Reading a nanobody interface with phosphoribosyl-ATP pyrophosphatase

The starting design is a 124-residue nanobody that sits against a mostly helical surface of phosphoribosyl-ATP pyrophosphatase from Planctomycetota. Every structure and change in binding here comes from a computational model judging predicted interfaces, not from measurement.

Target sequence: MESDSLEPTSEQSVGTVLGQLEDIISSRKTSDVDQSYTSKLFAGGVAKIGSKVTEEAEELVEAAANESDERVVSEAADLLYHVIVLLAHRDLTLDQVETTLAGRFGVSGLKEKASRK

Starting nanobody: QVQLQESGGGLVQAGDSLRLSCAASGRDFWEYDMGWFRQAPGKEREFVAGIDRFVDSTHYADFVKGRFTISRDNVKNTVYLQMNSLKPEDTAVYYCAALSKTLSLSRPENYDYWGQGTQVTVSS

Folding the sequences together gives this model.
């Protein structure tokens, strides 16, 4: 599966936007701490990032129980954002997470999809 | 807690440009999503533009897309609204607002802190 550049299509892969987000997050890891919210998270380390992961997970559960579909999706996006920051803090990637999950499904040729072409 | 002060409003002619600034004082400006709202006499306060703190993604009301640009400077603790191709119907008091929770940027009831507003008047 090629992923060099973002090309708008009628359907966009679920993982493509998360990969773009990961690139933004990674670029902010080496920025001055005052440049962004992301840079502040990295400066705070696991304690700061982890508290946000926990907070967003609780808000997602509350939204799923008591709030609109839009709120649930928003909280899920916020949780995923902080999870990606946590992974990046440990120099881990979404690709490694996908590889682990693919292993559970028995998918051979990890990351080599139907692009036999 | 953050305190917000808008500036840059004034009287301009239709077709002109104007840049509003919102200076933030207080702690942790970078932890807030920021928004601009406007209110014309006799009307409800309405969303103009917003910018999130996570990736600086920008959002605009349909009536202002293409003409206005929101941006933020976390070093200067300032939010800007560049307004181009102004129309008489853009006449309003413009408010800067800060949102601490991860909620919709377009809903004024979600915002925790508000500036005093700056008047923009566009004459034909």

Residues are numbered sequentially along each chain, not by an antibody scheme. All three binding loops, the CDRs, reach the target. In CDR1, Trp30 rests on target Tyr37 and Lys40, while Glu31 touches Tyr37 and forms a salt bridge with target Lys48. In CDR2, Arg53 also meets Tyr37, Phe54 lies against target Tyr37, Tyr81 and His82, Val55 touches target Ile24, and Asp56 pairs with target Arg28. In CDR3, Thr102 hydrogen bonds to target Arg71 and Asp78, and Leu103 leans on Arg71. Framework Asn74 hydrogen bonds to the backbone of target Gln35. Each variant edits the best design so far and is compared with it.

The first variant puts aspartate in place of Phe54, and predicted affinity decreases. Phenylalanine lies among the target's Tyr37, Tyr81 and His82 and makes a backbone hydrogen bond to Arg28. With aspartate, the model cannot place the nanobody reliably. A short, charged side chain is probably a poor partner for this cluster of rings.

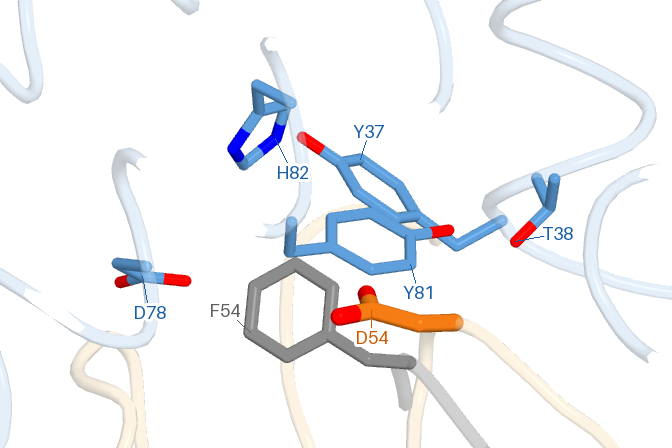
Aspartate in place of Phe54 near target Tyr37, Tyr81 and His82, with the old side chain gray, the new one orange and target residues blue. These views use one predicted model apiece and draw its polar contacts as dashes; the text counts only contacts that most of the models share.

With aspartate in place of Glu31, predicted affinity is essentially unchanged, and the starting design stays. The shorter acid loses the salt bridge to target Lys48 and only grazes Tyr37, which suggests that these glutamate contacts contribute little.

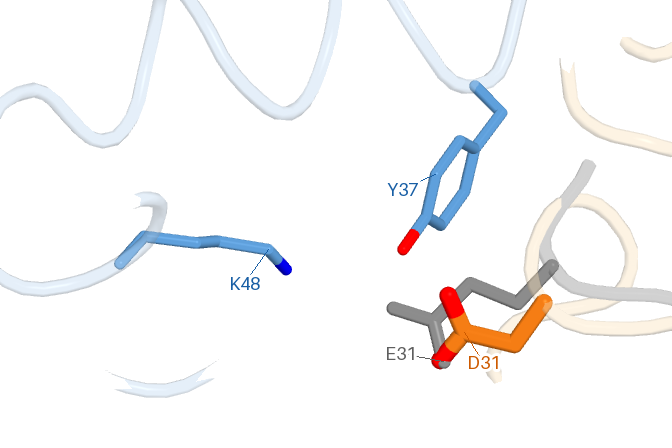
Aspartate in place of Glu31, with target Tyr37 and Lys48.

Valine in place of Asp56 is disfavored by the calculation. Aspartate offers an opposite charge to target Arg28, which valine cannot do, and the variant has no dependable binding position. The lost salt bridge may be responsible, as may the effect of a branched side chain on the loop.

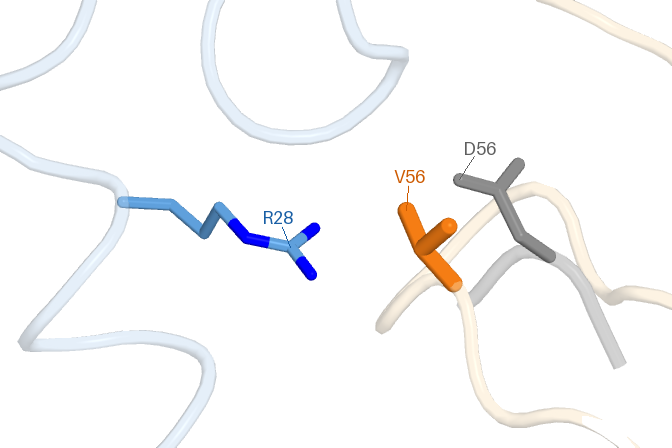
Valine in place of Asp56, with target Arg28.

Isoleucine in place of Val55, together with phenylalanine in place of Leu103, is expected to give a stronger binder. The partners stay the same: position 55 touches target Ile24, and position 103 touches target Arg71. Larger nonpolar side chains may cover these surfaces more fully, although neither edit can be credited alone. Both are carried forward.

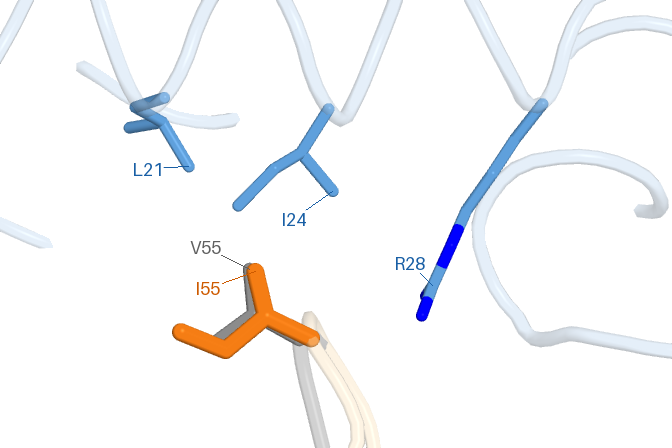
Isoleucine in place of Val55, with target Leu21, Ile24 and Arg28.

Aspartate in place of Ser57 scores below the best design so far. Neither side chain at this CDR2 position holds a lasting contact with the target, yet the nanobody shifts. Its Ile55 reaches target Leu21, but Glu31 loses target Lys48, Arg53 leaves target Tyr37, and Asn74 leaves target Gln35. A new charge beside the binder's Asp56 may disturb how the loop sits.

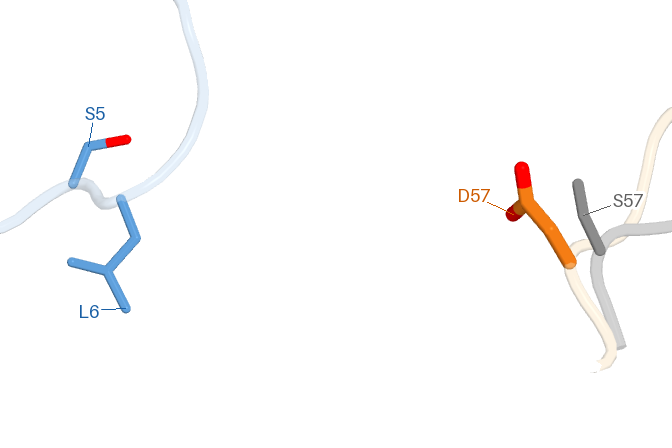
Aspartate in place of Ser57, with target Ser5 and Leu6.

With glutamate in place of Asp52, predicted affinity increases, and the edit is kept. This CDR2 residue has no consistent target partner before or after. Elsewhere, binder Glu31 gains a salt bridge to target Lys52 and Thr102 gains a hydrogen bond to target Ser74, while binder Lys101 approaches the like charge of target Arg71. The benefit seems indirect, perhaps an adjustment of the loops.

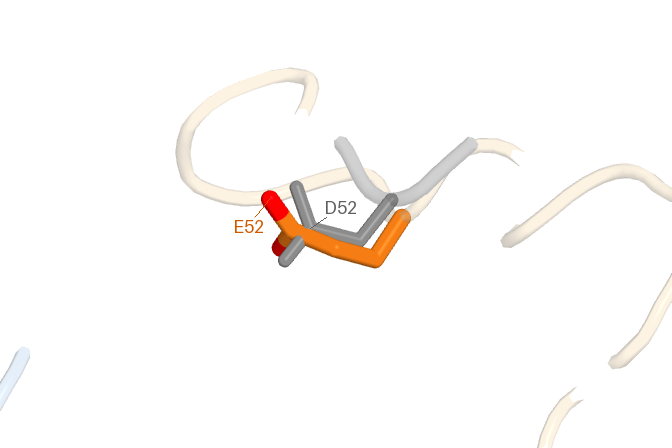
Glutamate in place of Asp52, with no target residue near enough to draw.

Tyrosine in place of Lys101 is expected to make a weaker binder. Both CDR3 side chains lie against target Arg71, and tyrosine removes the close pairing of positive charges. The nanobody moves, bringing its Phe103 onto target Glu70 and its Arg107 into a salt bridge with the same residue. These apparent gains do not explain the result, so relieving a visible repulsion is no guarantee of a better prediction.

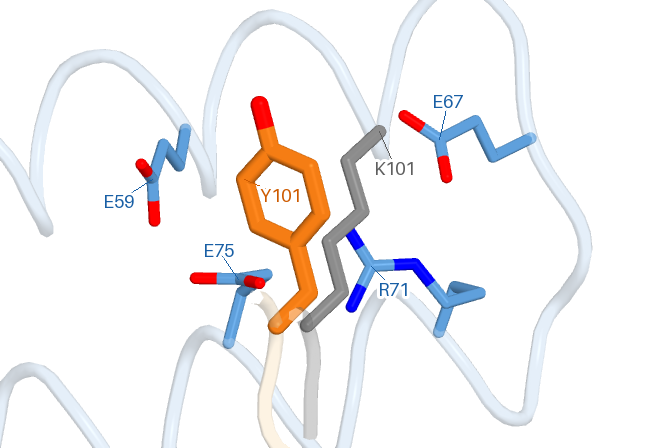
Tyrosine in place of Lys101, with target Glu59, Glu67, Arg71 and Glu75.

Isoleucine in place of Thr102 scores far below the best design so far. Threonine hydrogen bonds to target Ser74 and Asp78 and makes backbone hydrogen bonds with Arg71 and Ser74. Isoleucine still touches Ser74 and Asp78, but of those bonds only the backbone one to Ser74 survives, and the nanobody shifts. Both side chains branch near the backbone, so the likely cause is the exchange of a small hydroxyl for hydrocarbon at a polar site.

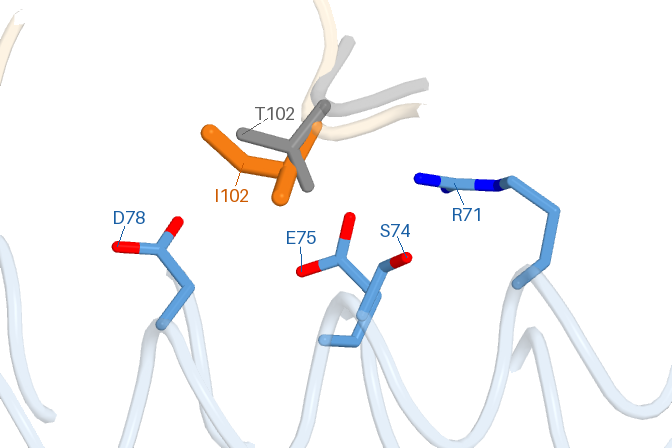
Isoleucine in place of Thr102, with target Arg71, Ser74 and Asp78.

Methionine in place of Asn110 is favored by the calculation and is carried forward. Neither residue at this CDR3 position steadily touches the target, though binder Phe103 now reaches target Glu70. Methionine may help arrange the loop, but the contacts do not show how.

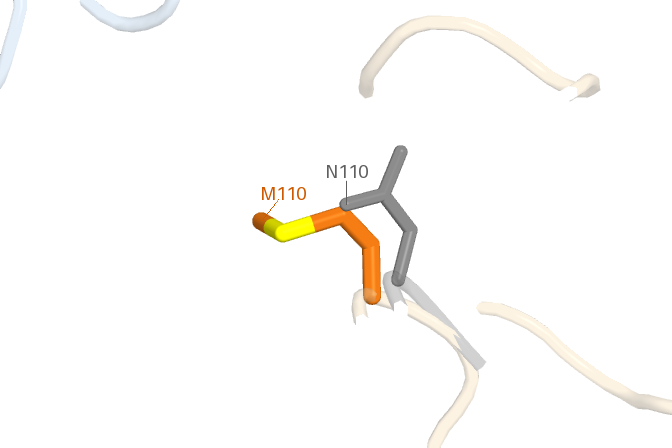
Methionine in place of Asn110, with no target residue near enough to draw.

Glutamate in place of Asp28 scores about level with the best design so far and is not kept. Neither acid engages the target from this CDR1 position. A salt bridge appears between binder Lys101 and target Glu67, without an evident benefit.

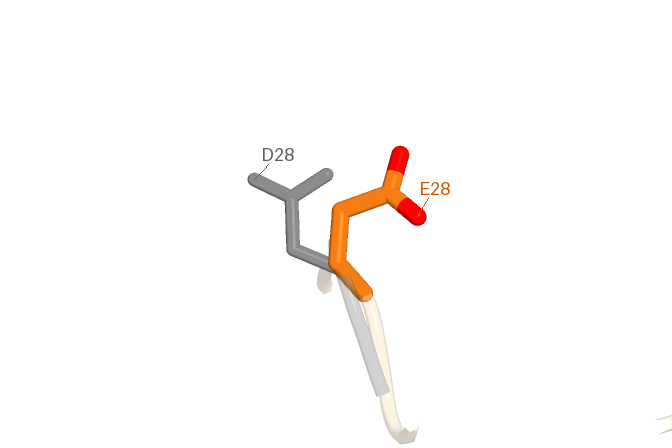
Glutamate in place of Asp28, with no target residue close enough to appear.

Another variant combines valine in place of Phe54 with tryptophan in place of Ile55, and predicted affinity decreases sharply. Valine keeps target Tyr37 and Tyr81 but gives up the contacts phenylalanine now has with Thr38, Asp78 and His82. Tryptophan covers target Leu21 and Ile24, as isoleucine does, and spreads onto Arg28 and Tyr81. The nanobody repositions: despite some new packing elsewhere, its Arg53 nears the like charge of target Lys52, and its Lys101 and Thr102 no longer rest on target Arg71 and Asp78, respectively. Moving bulk along CDR2 seems to unsettle CDR3, though the two edits cannot be judged separately.

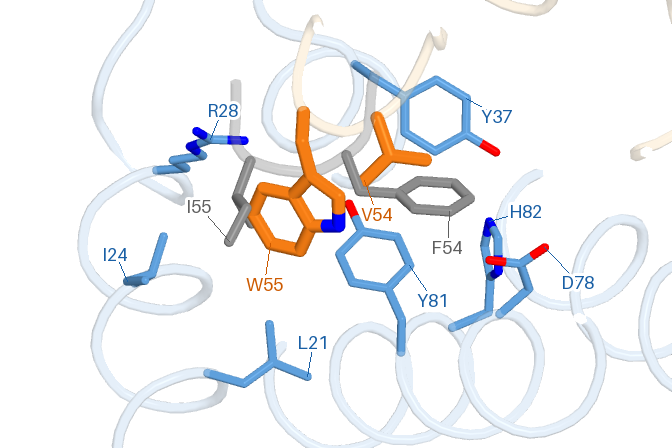
Valine in place of Phe54 and tryptophan in place of Ile55, with target Leu21, Ile24, Arg28, Tyr37, Tyr81 and His82.

The calculation is next given leucine in place of Phe54, and disfavors it. Leucine retains packing against target Tyr37, Asp78 and Tyr81, and adds backbone hydrogen bonds with Arg28 and Tyr81 to the one with Thr38, but it loses His82. Nonpolar character alone appears insufficient, and the reach and flat face of the ring probably matter.

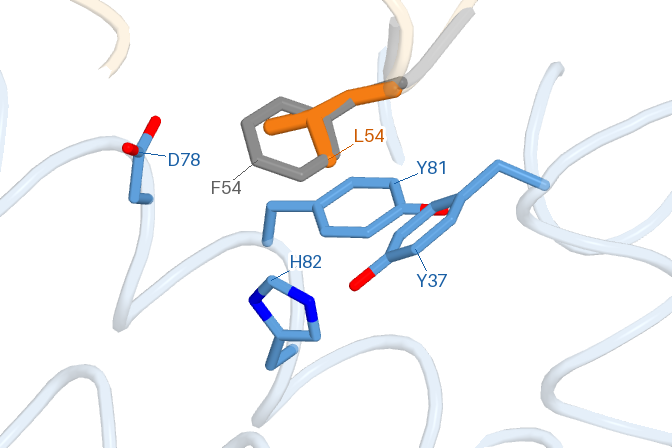
Leucine in place of Phe54, with target Tyr37, Asp78, Tyr81 and His82.

Valine in place of Ile55 with leucine in place of Phe103 restores two starting residues, and the variant is expected to be a weaker binder. Valine keeps target Ile24 but misses Leu21, while leucine keeps target Glu70 but misses Arg71. Binder Lys101 also stops resting on Arg71, and Thr102 loses its hydrogen bonds to target Arg71 and Asp78. This supports the larger pair again, without showing which member matters more.

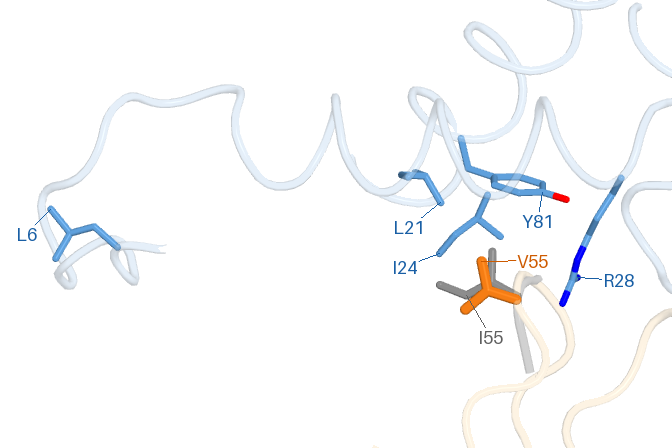
Valine in place of Ile55, with target Leu21, Ile24 and Arg28.

Glycine in place of Ser57 scores above the best design so far and is kept. Neither residue has a stable target contact. Binder Lys101 gains a salt bridge to target Glu67, but that bridge brings no clear gain in the Asp28 variant, so it is a doubtful explanation. Since aspartate at position 57 is disfavored, the loop may prefer minimal bulk or the backbone freedom of glycine.

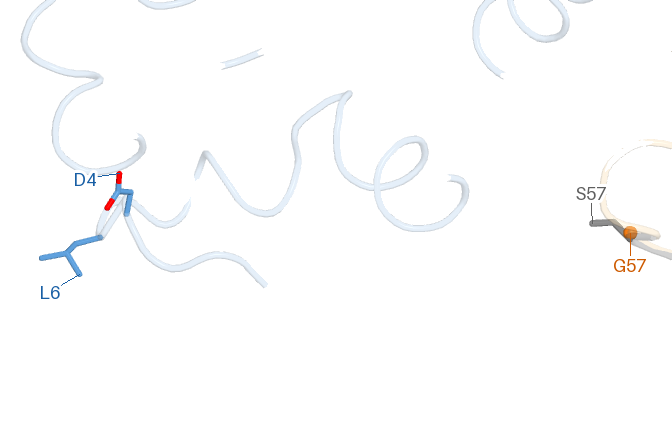
Glycine in place of Ser57, with target Asp4 and Leu6.

Lysine in place of Ile55 is heavily disfavored by the calculation. Isoleucine sits on target Leu21 and Ile24 and makes a backbone hydrogen bond to Arg28, whereas the lysine variant yields no trustworthy arrangement of the complex. A positive charge probably fits badly against a nonpolar patch bordered by arginine.

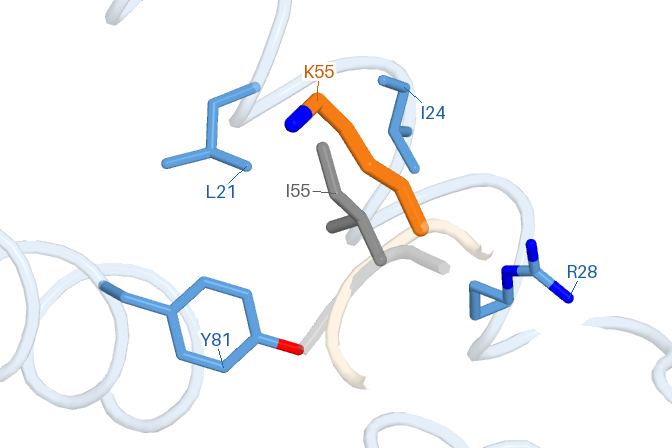
Lysine in place of Ile55, with target Leu21, Ile24, Arg28 and Tyr81.

With methionine in place of Phe54, predicted affinity decreases. Methionine preserves the backbone hydrogen bonds to target Arg28 and Thr38 and the packing against Tyr37, Asp78 and Tyr81, but like leucine it misses His82. Binder Asp56 regains its salt bridge to target Arg28 and Thr102 regains its bonds to target Ser74, yet these do not compensate. Again the aromatic ring seems the better fit.

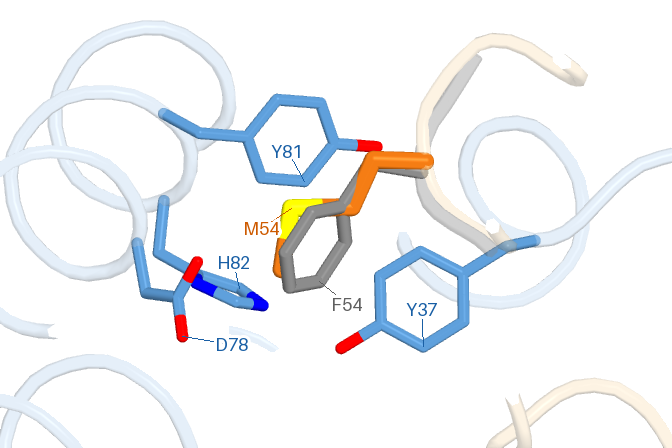
Methionine in place of Phe54, with target Tyr37, Asp78, Tyr81 and His82.

The best design overall carries glutamate in place of Asp52, isoleucine in place of Val55, glycine in place of Ser57, phenylalanine in place of Leu103 and methionine in place of Asn110. It is expected to be a much stronger binder than the starting design, and its interface is predicted with confidence.

Final nanobody: QVQLQESGGGLVQAGDSLRLSCAASGRDFWEYDMGWFRQAPGKEREFVAGIERFIDGTHYADFVKGRFTISRDNVKNTVYLQMNSLKPEDTAVYYCAALSKTFSLSRPEMYDYWGQGTQVTVSS

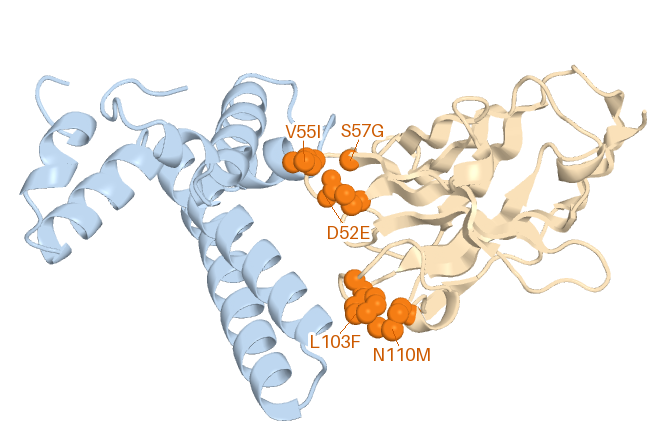
The whole final complex, with the target pale blue, the binder pale orange and side chains that differ from the start as orange spheres.

Against this target, the predictions favor an interface carried by CDR2 and CDR3. Binder position 54 does best with phenylalanine among target Tyr37, Tyr81 and His82, and position 102 with threonine, whose hydroxyl can bond to target Asp78. Ile55 and Phe103 are favored as a pair, the first on nonpolar target Leu21 and Ile24, the second along target Glu70 and Arg71. Binder Asp56 and Lys101 are each preferred to the one uncharged replacement tried. In CDR1, Trp30 lies on target Tyr37 and Lys40 but is never varied, while Glu31 tolerates shortening. Away from direct contact, the calculation favors Glu52, Gly57 and Met110 in the binder, possibly for their effect on loop shape.

The predictions argue against charge at binder positions 54 and 55, an acid at 57, nonaromatic substitutes for Phe54, moving bulk from 54 to 55, and trading the hydroxyl of Thr102 for a larger nonpolar group.